# Fitting a minibinder to an aldehyde-activating protein

Target, an aldehyde-activating protein from Bacteroidota: MNLEKCKCQNLPIDYSNFDSENFVGIDKTNGRFGEVTIRHCKNCNSFWIRYFVEYESFSESGRWFTGIIKENDIKEITPENSVEYIRSLDWYFYGGSYFRTTGKKGHGRVRVDL

Starting binder, 91 residues: QEEIEIFALDGDDDNITDDTEVLIVVRFTLPPGAPIAPSAELIARAAEVLRADGYEVDPEEMKVLVRYDDDGRPVSPDGVNVIYRNLRRRR

Predicted structure:
């Protein structure tokens, strides 16, 4: 148990674990235009919400956040409520768009506004 | 009133080291309805704030960012920022 987690919960994120990515929309709150998607893990059937934001005036300023979303919650997700959903999770993965960042596990505040 | 915030480009704001590239943000609090000062004035004020806090800064590398809502209005009171990209300990 094997109590082990699925390998989709390992960092760095291995995108080959996911067989779909569905676009939720663009979060225009505070003018940040965050991109929201939901991925499906083919191994454990978990769903992962992802929030990505980047400011075009500042190269490599991108930030991403991703965490497991309950299947029943997917229909209620909007671009505008996604940051709060991720903030409410016990944990999520986050990082920058800089090439060598692998990400970290975190919880609490989701910092998306410059 | 001016506040300084630091954002790590690797996204890990809690573990900034001397080698971490950052955006250093000077946030201005504006009274409701106050006009936004010209960019050169905001940059000069931000440079003074950063120099007083021990940073060596080049005003020509600073940029003004105004955050806007869906109606095209500034998000206030702290939606006007001057941003400087730098390594935290760059000399």
């Amino acid at each position: 148990m094997n109590l082990e987690k699925c390998k989709c919960q390992n960092l760095p994120i291995d995108y080959s674990n996911f067989d779909s990515e569905n676009f939720v929309g663009i979060d225009k709150t505070n003018g940040r235009f965050g991109e929201v998607t939901i991925r499906h893990c083919k191994n454990c059937n978990s769903f992962w919400i992802r929030y990505f934001v980047e400011y075009e005036s500042f190269s490599e300023s991108g930030r991403w956040f991703t965490g497991i979303i309950k299947e029943n919650d997917i229909k209620e997700i909007t671009p505008e409520n996604s940051v709060e959903y991720i903030r409410s999770l016990d944990w999520y993965f986050y990082g920058g768009s800089y090439f060598r960042t692998t990400g970290k596990k975190g919880h609490g505040r989701v910092r998306v506004d410059l | 009133q001016e506040e300084i915030e630091i954002f790590a480009l690797d996204g890990d704001d809690d573990n900034i080291t001397d080698d971490t590239e950052v955006l250093i943000v000077v946030r201005f609090t504006l009274p409701p309805g106050a006009p936004i000062a010209p960019s050169a004035e905001l940059i000069a004020r931000a440079a003074e704030v950063l120099r007083a806090d021990g940073y060596e800064v080049d005003p020509e590398e600073m940029k003004v960012l105004v955050r806007y809502d869906d109606d095209g209005r500034p998000v206030s009171p702290d939606g006007v920022n001057v941003i400087y990209r730098n390594l935290r300990r760059r000399r």

In the starting model, the binder's sheet lay against target F58, while an acidic loop carrying binder D10, D12 and D13 faced target R63, Y94, G96, K104 and R111. All structures and binding changes here were computed by a prediction model, and none was measured. Each trial mutated the best binder so far, called the parent.

## The acidic loop and neighbouring strands

Trial 1, D10→S/D12→N, greatly reduced predicted binding and left no reliable pose. Binder D10 had made a main-chain hydrogen bond with target G96 and rested on T101, while binder D12 had bonded to target Y94 and paired with K104. Neutral replacements cannot form salt bridges, a plausible handicap on this basic surface.

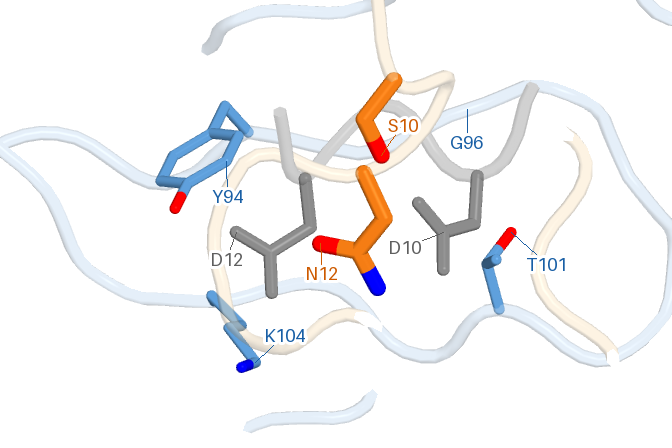
D10→S/D12→N on the parent's pose near target Y94, G96, T101 and K104, with old side chains gray, new ones orange and target residues blue. Each close-up shows one of several predicted models, with close polar atoms joined by dashes; the text follows the consensus of the predictions, so the two can differ.

With R67→K/P77→R in trial 2, predicted binding improved. Binder position 67 exchanged a salt bridge with target D113 for a hydrogen bond to the backbone of target L114, and binder L23 gained contact with target Y55. Binder E21 also no longer sat close to the like-charged target E60. Position 77 made no lasting contact before or after, so its role was unclear. Both mutations were carried forward.

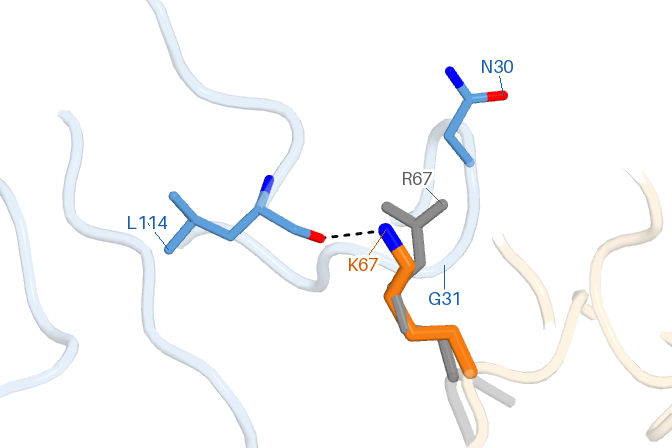
R67→K near target N30, G31 and L114, with the old binder laid onto the new pose.

Trial 3 introduced E21→W/N81→W, and predicted binding fell sharply. Neither binder residue had held a steady contact, so no lost interaction explains why the model could not place this variant with confidence. The bulky indole rings may have crowded the interface.

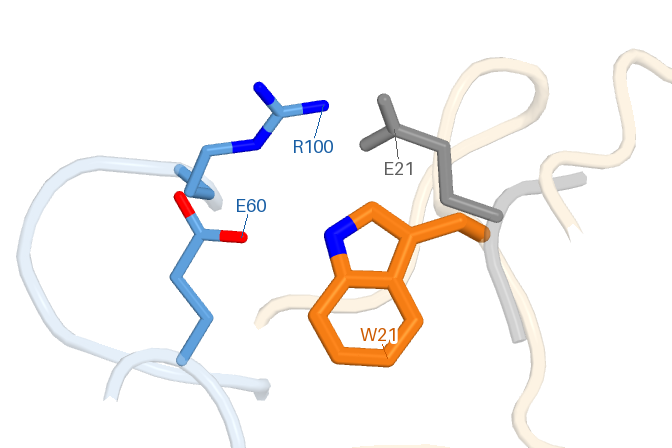
E21→W on the parent's pose, near target E60 and R100.

D10→N/Y68→H, in trial 4, also reduced predicted binding greatly, with no dependable pose. Binder Y68 had only grazed target G31 and F33. Asparagine keeps the size of D10 and could in principle keep its main-chain bond to target G96, so the missing charge was a possible cause, as was the accompanying histidine.

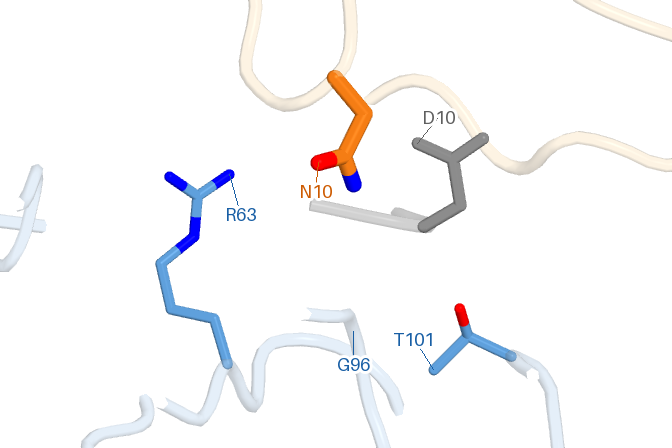
D10→N on the parent's pose, near target R63, G96 and T101.

In trial 5, E5→R/L9→A/E21→L brought a large reduction in predicted binding and an uncertain pose. Binder E5 had formed a salt bridge with target R111, which an arginine would be expected to repel. Binder L9 had lightly touched target E60, G96 and S97, and E21 had no steady partner.

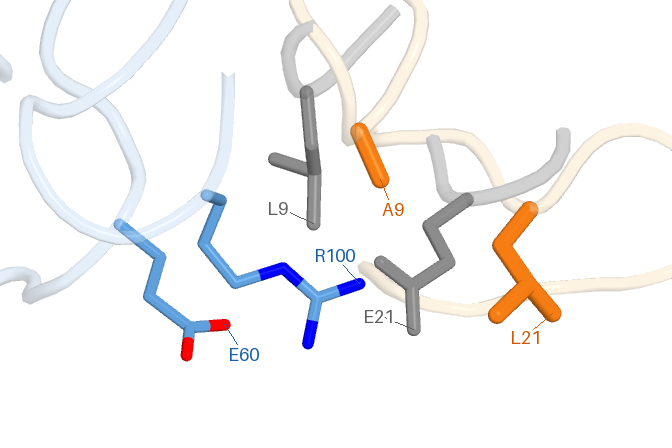
L9→A/E21→L on the parent's pose, near target E60 and R100.

Trial 6 combined A8→R/D10→A, and predicted binding was much reduced, again without a settled pose. The backbone of binder A8 had bonded to target R63. Adding a positive charge there while removing the acid at position 10 probably made the loop a poorer match for the target's arginines.

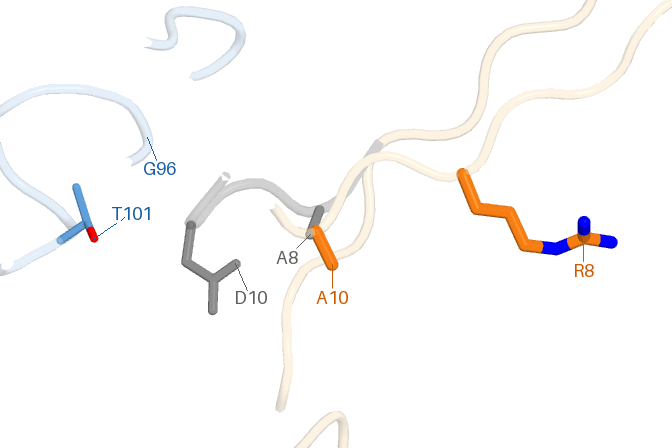
A8→R/D10→A on the parent's pose, near target G96 and T101.

## The loop entrance and the edges of the sheet

A8→P/D78→V improved predicted binding in trial 7. Binder P8 gave up the backbone bond to target R63 and only brushed R63 and R111, while binder V78 lightly met target F58. The pose shifted, bringing binder E5, F7 and L9 against target L114, R63 and E60, respectively, although the contacts of binder L23 with target Y55 and binder K67 with target L114 were lost. Proline may have stiffened the loop, or valine may have suited the nearby aromatic ring better than an acid. Both stayed in the parent.

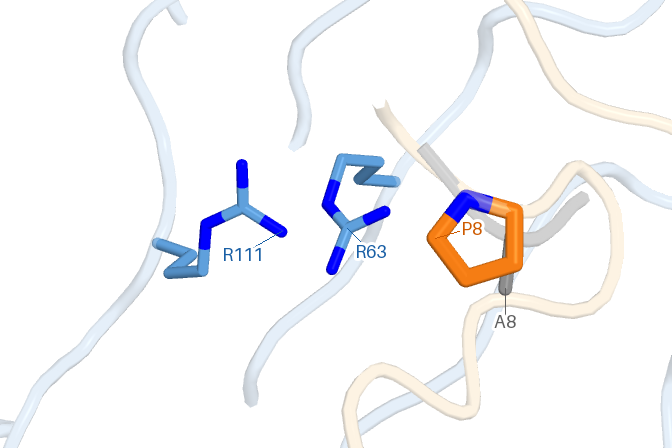
A8→P beside target R63 and R111.

After D10→E/V75→Q in trial 8, predicted binding dropped steeply and no trustworthy pose emerged. Binder D10 had retained its main-chain bond to target G96, and binder V75 had rested against target N30 and G31. Glutamate preserved the charge, so its extra length may have mattered, or the polar glutamine may have fitted poorly where compact valine had been.

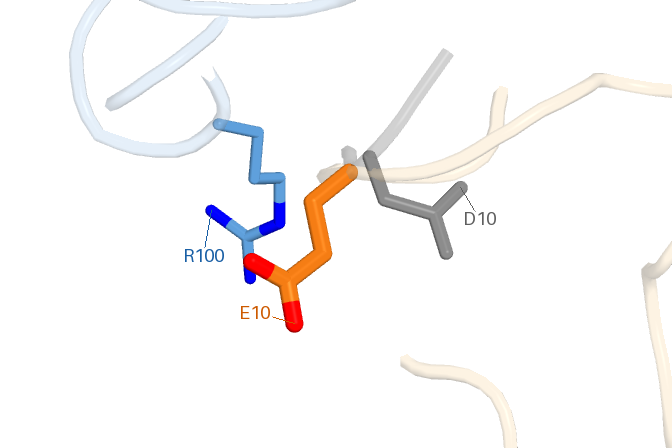
D10→E on the parent's pose, near target R100.

Trial 9, P8→A/R27→G, reduced predicted binding. Binder A8 recovered its bond to target R63, and binder D12 and K67 regained hydrogen bonds. Glycine, however, lost both the packing and the hydrogen bond that binder R27 had offered target L114, and binder E5, F7 and L65 lost packing too. The recovered bonds apparently did not compensate.

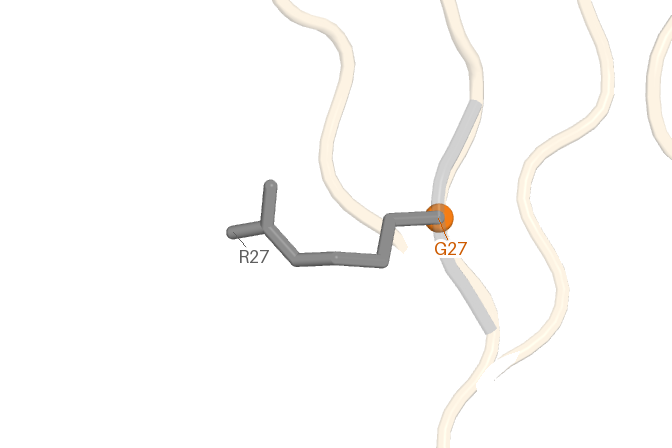
R27→G, with the old binder laid onto the new pose and no target residue close enough to draw.

## The face of the sheet and the adjoining loop

Trial 10 made L9→F/D58→A/L65→E, and predicted binding improved greatly. Binder L9 had lain against target E60, whereas F9 met target Y98, an aromatic partner for its ring. Binder L65 had packed against target Y55, E56 and F58. E65 still lay along Y55 and F58 but also hydrogen-bonded to the backbone of target E56 and S57 and to the S57 side chain, which leucine's side chain cannot do. Binder position 58 had no steady contact in either form.

The pose shifted as well. Binder E5 and I6 let go of target R111, while binder D10 gained backbone bonds to target Y98 and R111 and a salt bridge with R109. All three mutations were kept, and their separate shares of the gain were unknown.

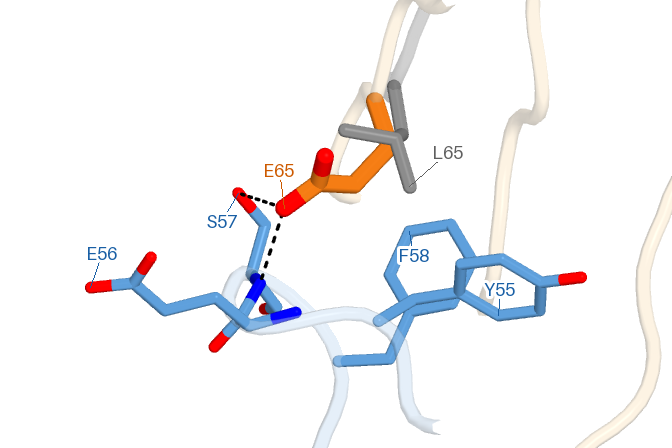
L65→E against target Y55, E56, S57 and F58.

Predicted binding was reduced by F7→I/L23→A/V64→I in trial 11. Binder F7 had covered target D113 and L114, but isoleucine reached only L114. Alanine lost the packing of binder L23 against target F58, S61 and Y98, and binder R27 came away from target L114. New hydrogen bonds, including one from the backbone of binder I64 to target S57, seemed not to make up for the thinner packing.

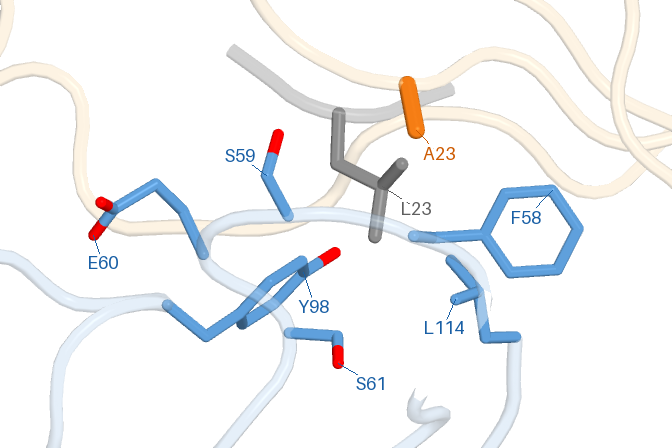
L23→A facing target F58, S61, Y98 and L114.

In trial 12, G11→W/R77→D reduced predicted binding severely and left the pose unresolved. Binder R77 had by now become a hub, bonding to target Y55 and to the backbone of N30, G31 and L114 while lying against Y55, F58 and L114. Aspartate lacks both its reach and its hydrogen-bond donors. Tryptophan may also have crowded the spot where binder G11 skimmed target Y98, F99 and R111.

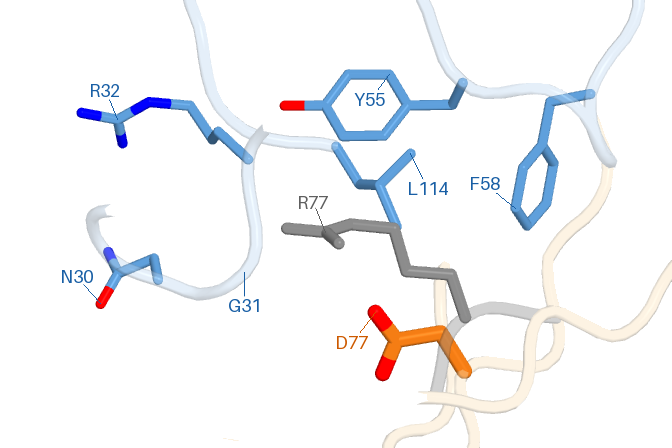
R77→D near target N30, G31, Y55, F58 and L114.

G11→K/V25→L followed in trial 13, with a large fall in predicted binding. Binder K11 found no steady partner, and its neighbour D10 lost its links to target Y98, R109 and R111. Binder L25 kept target F58 but traded L114 for Y55, and binder E21 again came close to target E60. Replacing the flexible glycine may have distorted the loop, though the larger leucine could also have displaced the binder.

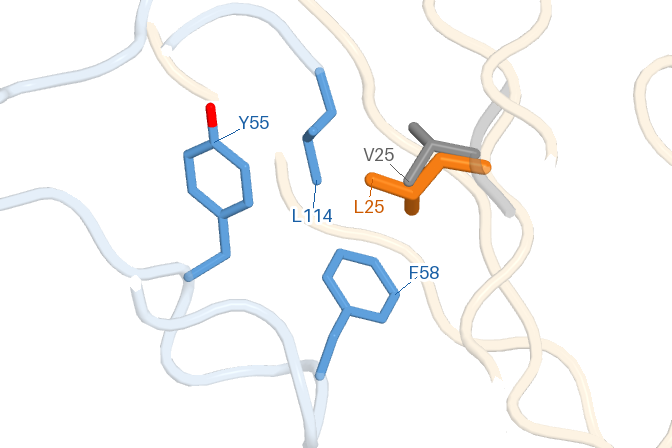
V25→L beside target Y55, F58 and L114.

Trial 14 paired F7→I/L23→F, and predicted binding was greatly reduced. Binder I7 again touched only target L114. Binder F23 met target F58 and L114 but left S61 and Y98, while binder N15, V25 and R27 lost packing on target R100, F58 and L114, respectively. Together with trial 11, this suggested that leucine was a suitable size at position 23, although both trials also carried F7→I.

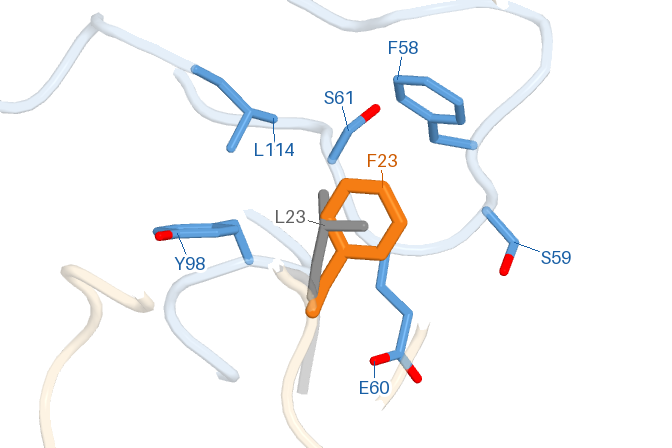
L23→F among target F58, S61, Y98 and L114.

## The fourth strand and the flanking contacts

For R77→Q/G79→M in trial 15, predicted binding was much reduced and the binder's placement was uncertain. Glutamine can donate hydrogen bonds, but it is shorter than arginine and uncharged, so it probably could not span target N30, G31, Y55 and L114. Methionine added bulk where binder G79 had just touched target F58.

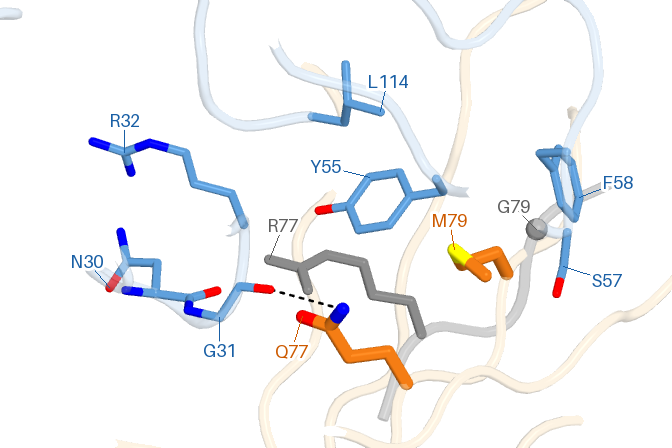
R77→Q/G79→M near target N30, G31, Y55, F58 and L114.

Trial 16, P8→I/G79→I, likewise caused a steep decline in predicted binding, with no convincing pose. Binder P8 and G79 had made only glancing contacts, with target Y98 and F58, respectively. Proline and glycine both shape the backbone in unusual ways, and branched isoleucine may have disturbed that geometry or lacked room.

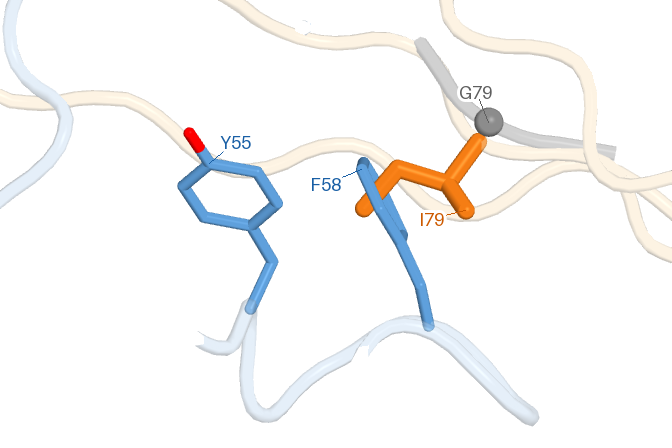
G79→I on the parent's pose, near target Y55 and F58.

With L23→D/R77→W, trial 17 reduced predicted binding greatly and yielded no secure pose. Aspartate put a charge where binder L23 had lain against target F58 and Y98. Tryptophan offered a broad surface, but was unlikely to reproduce the fan of hydrogen bonds from binder R77.

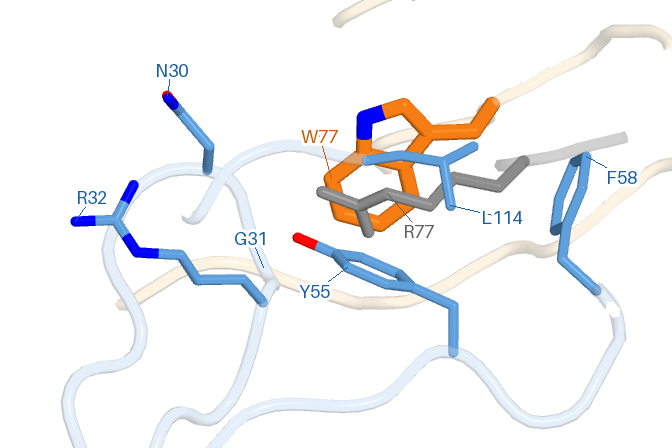
R77→W near target N30, G31, Y55, F58 and L114.

Q1→E/F9→L in trial 18 lowered predicted binding by a wide margin. Binder position 1 had no steady contact either way. L9 returned from target Y98 to E60, binder E5 and I6 rejoined target R111, and binder D10 lost its bonds to target Y98, R109 and R111. This reversal of much of trial 10, with binder E65 still present, suggested that F9 helped hold the loop in its newer position.

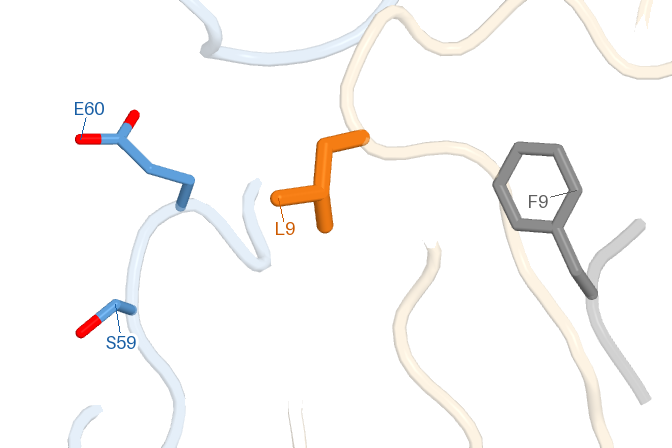
F9→L near target S59 and E60, with the old binder laid onto the new pose.

Trial 19 made V22→A/R27→K/V78→D, and predicted binding was strongly reduced, with the pose in doubt. Binder R27 had packed against target N30 and L114, paired with D113 and bonded to the L114 backbone. Lysine kept the charge but not the flat guanidinium group that may have supported these contacts together. Binder V22 and V78 had only brushed target R100 and F58, though the restored acid at 78 could also have contributed.

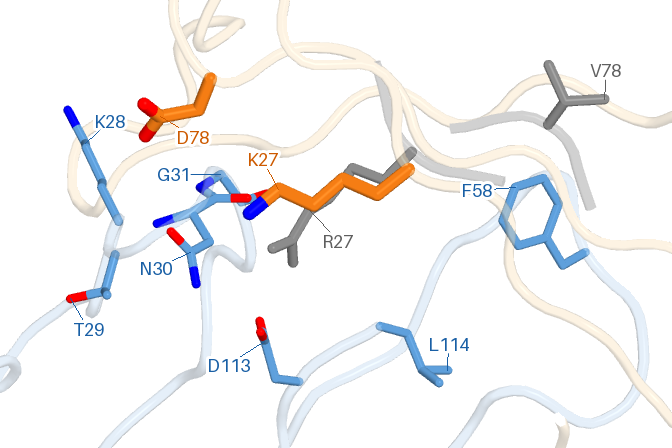
R27→K/V78→D on the parent's pose, near target N30, F58, D113 and L114.

## The assembled interface

The best design came from trial 10 and carried A8→P/L9→F/D58→A/L65→E/R67→K/P77→R/D78→V. Its predicted binding was greatly improved over the start, and its interface was modelled with confidence.

Final binder: QEEIEIFPFDGDDDNITDDTEVLIVVRFTLPPGAPIAPSAELIARAAEVLRADGYEVAPEEMKVEVKYDDDGRPVSRVGVNVIYRNLRRRR

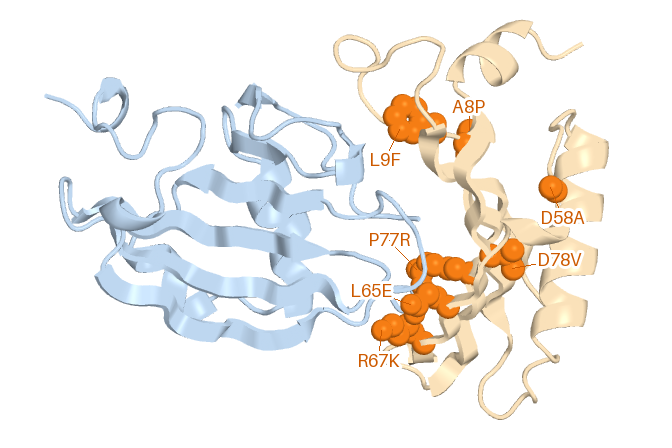
The final complex, with the target pale blue, the binder pale orange and side chains that differ from the start as orange spheres.

Since mutations always came in groups, the preferences of individual positions remain inferences. Against the target's basic patch, the predictions favor an acidic binder loop, with D10 meeting target R109 and R111, D12 meeting Y94, K104 and R111, and D14 meeting K104. They also favor an aromatic ring at binder position 9 for target Y98, flanked by P8 and G11.

Around target F58 and L114, they favor closely fitted hydrophobic side chains, namely binder F7, L23 and V25. Polar groups complete the fit: binder E65 bonds to target E56 and S57, R27 engages target D113 and L114, and R77 links target N30, G31, Y55 and L114.

The predictions argue against replacing binder D10, even with asparagine or glutamate, substituting either arginine at 27 or 77, resizing L23, or adding bulk at G11 and G79.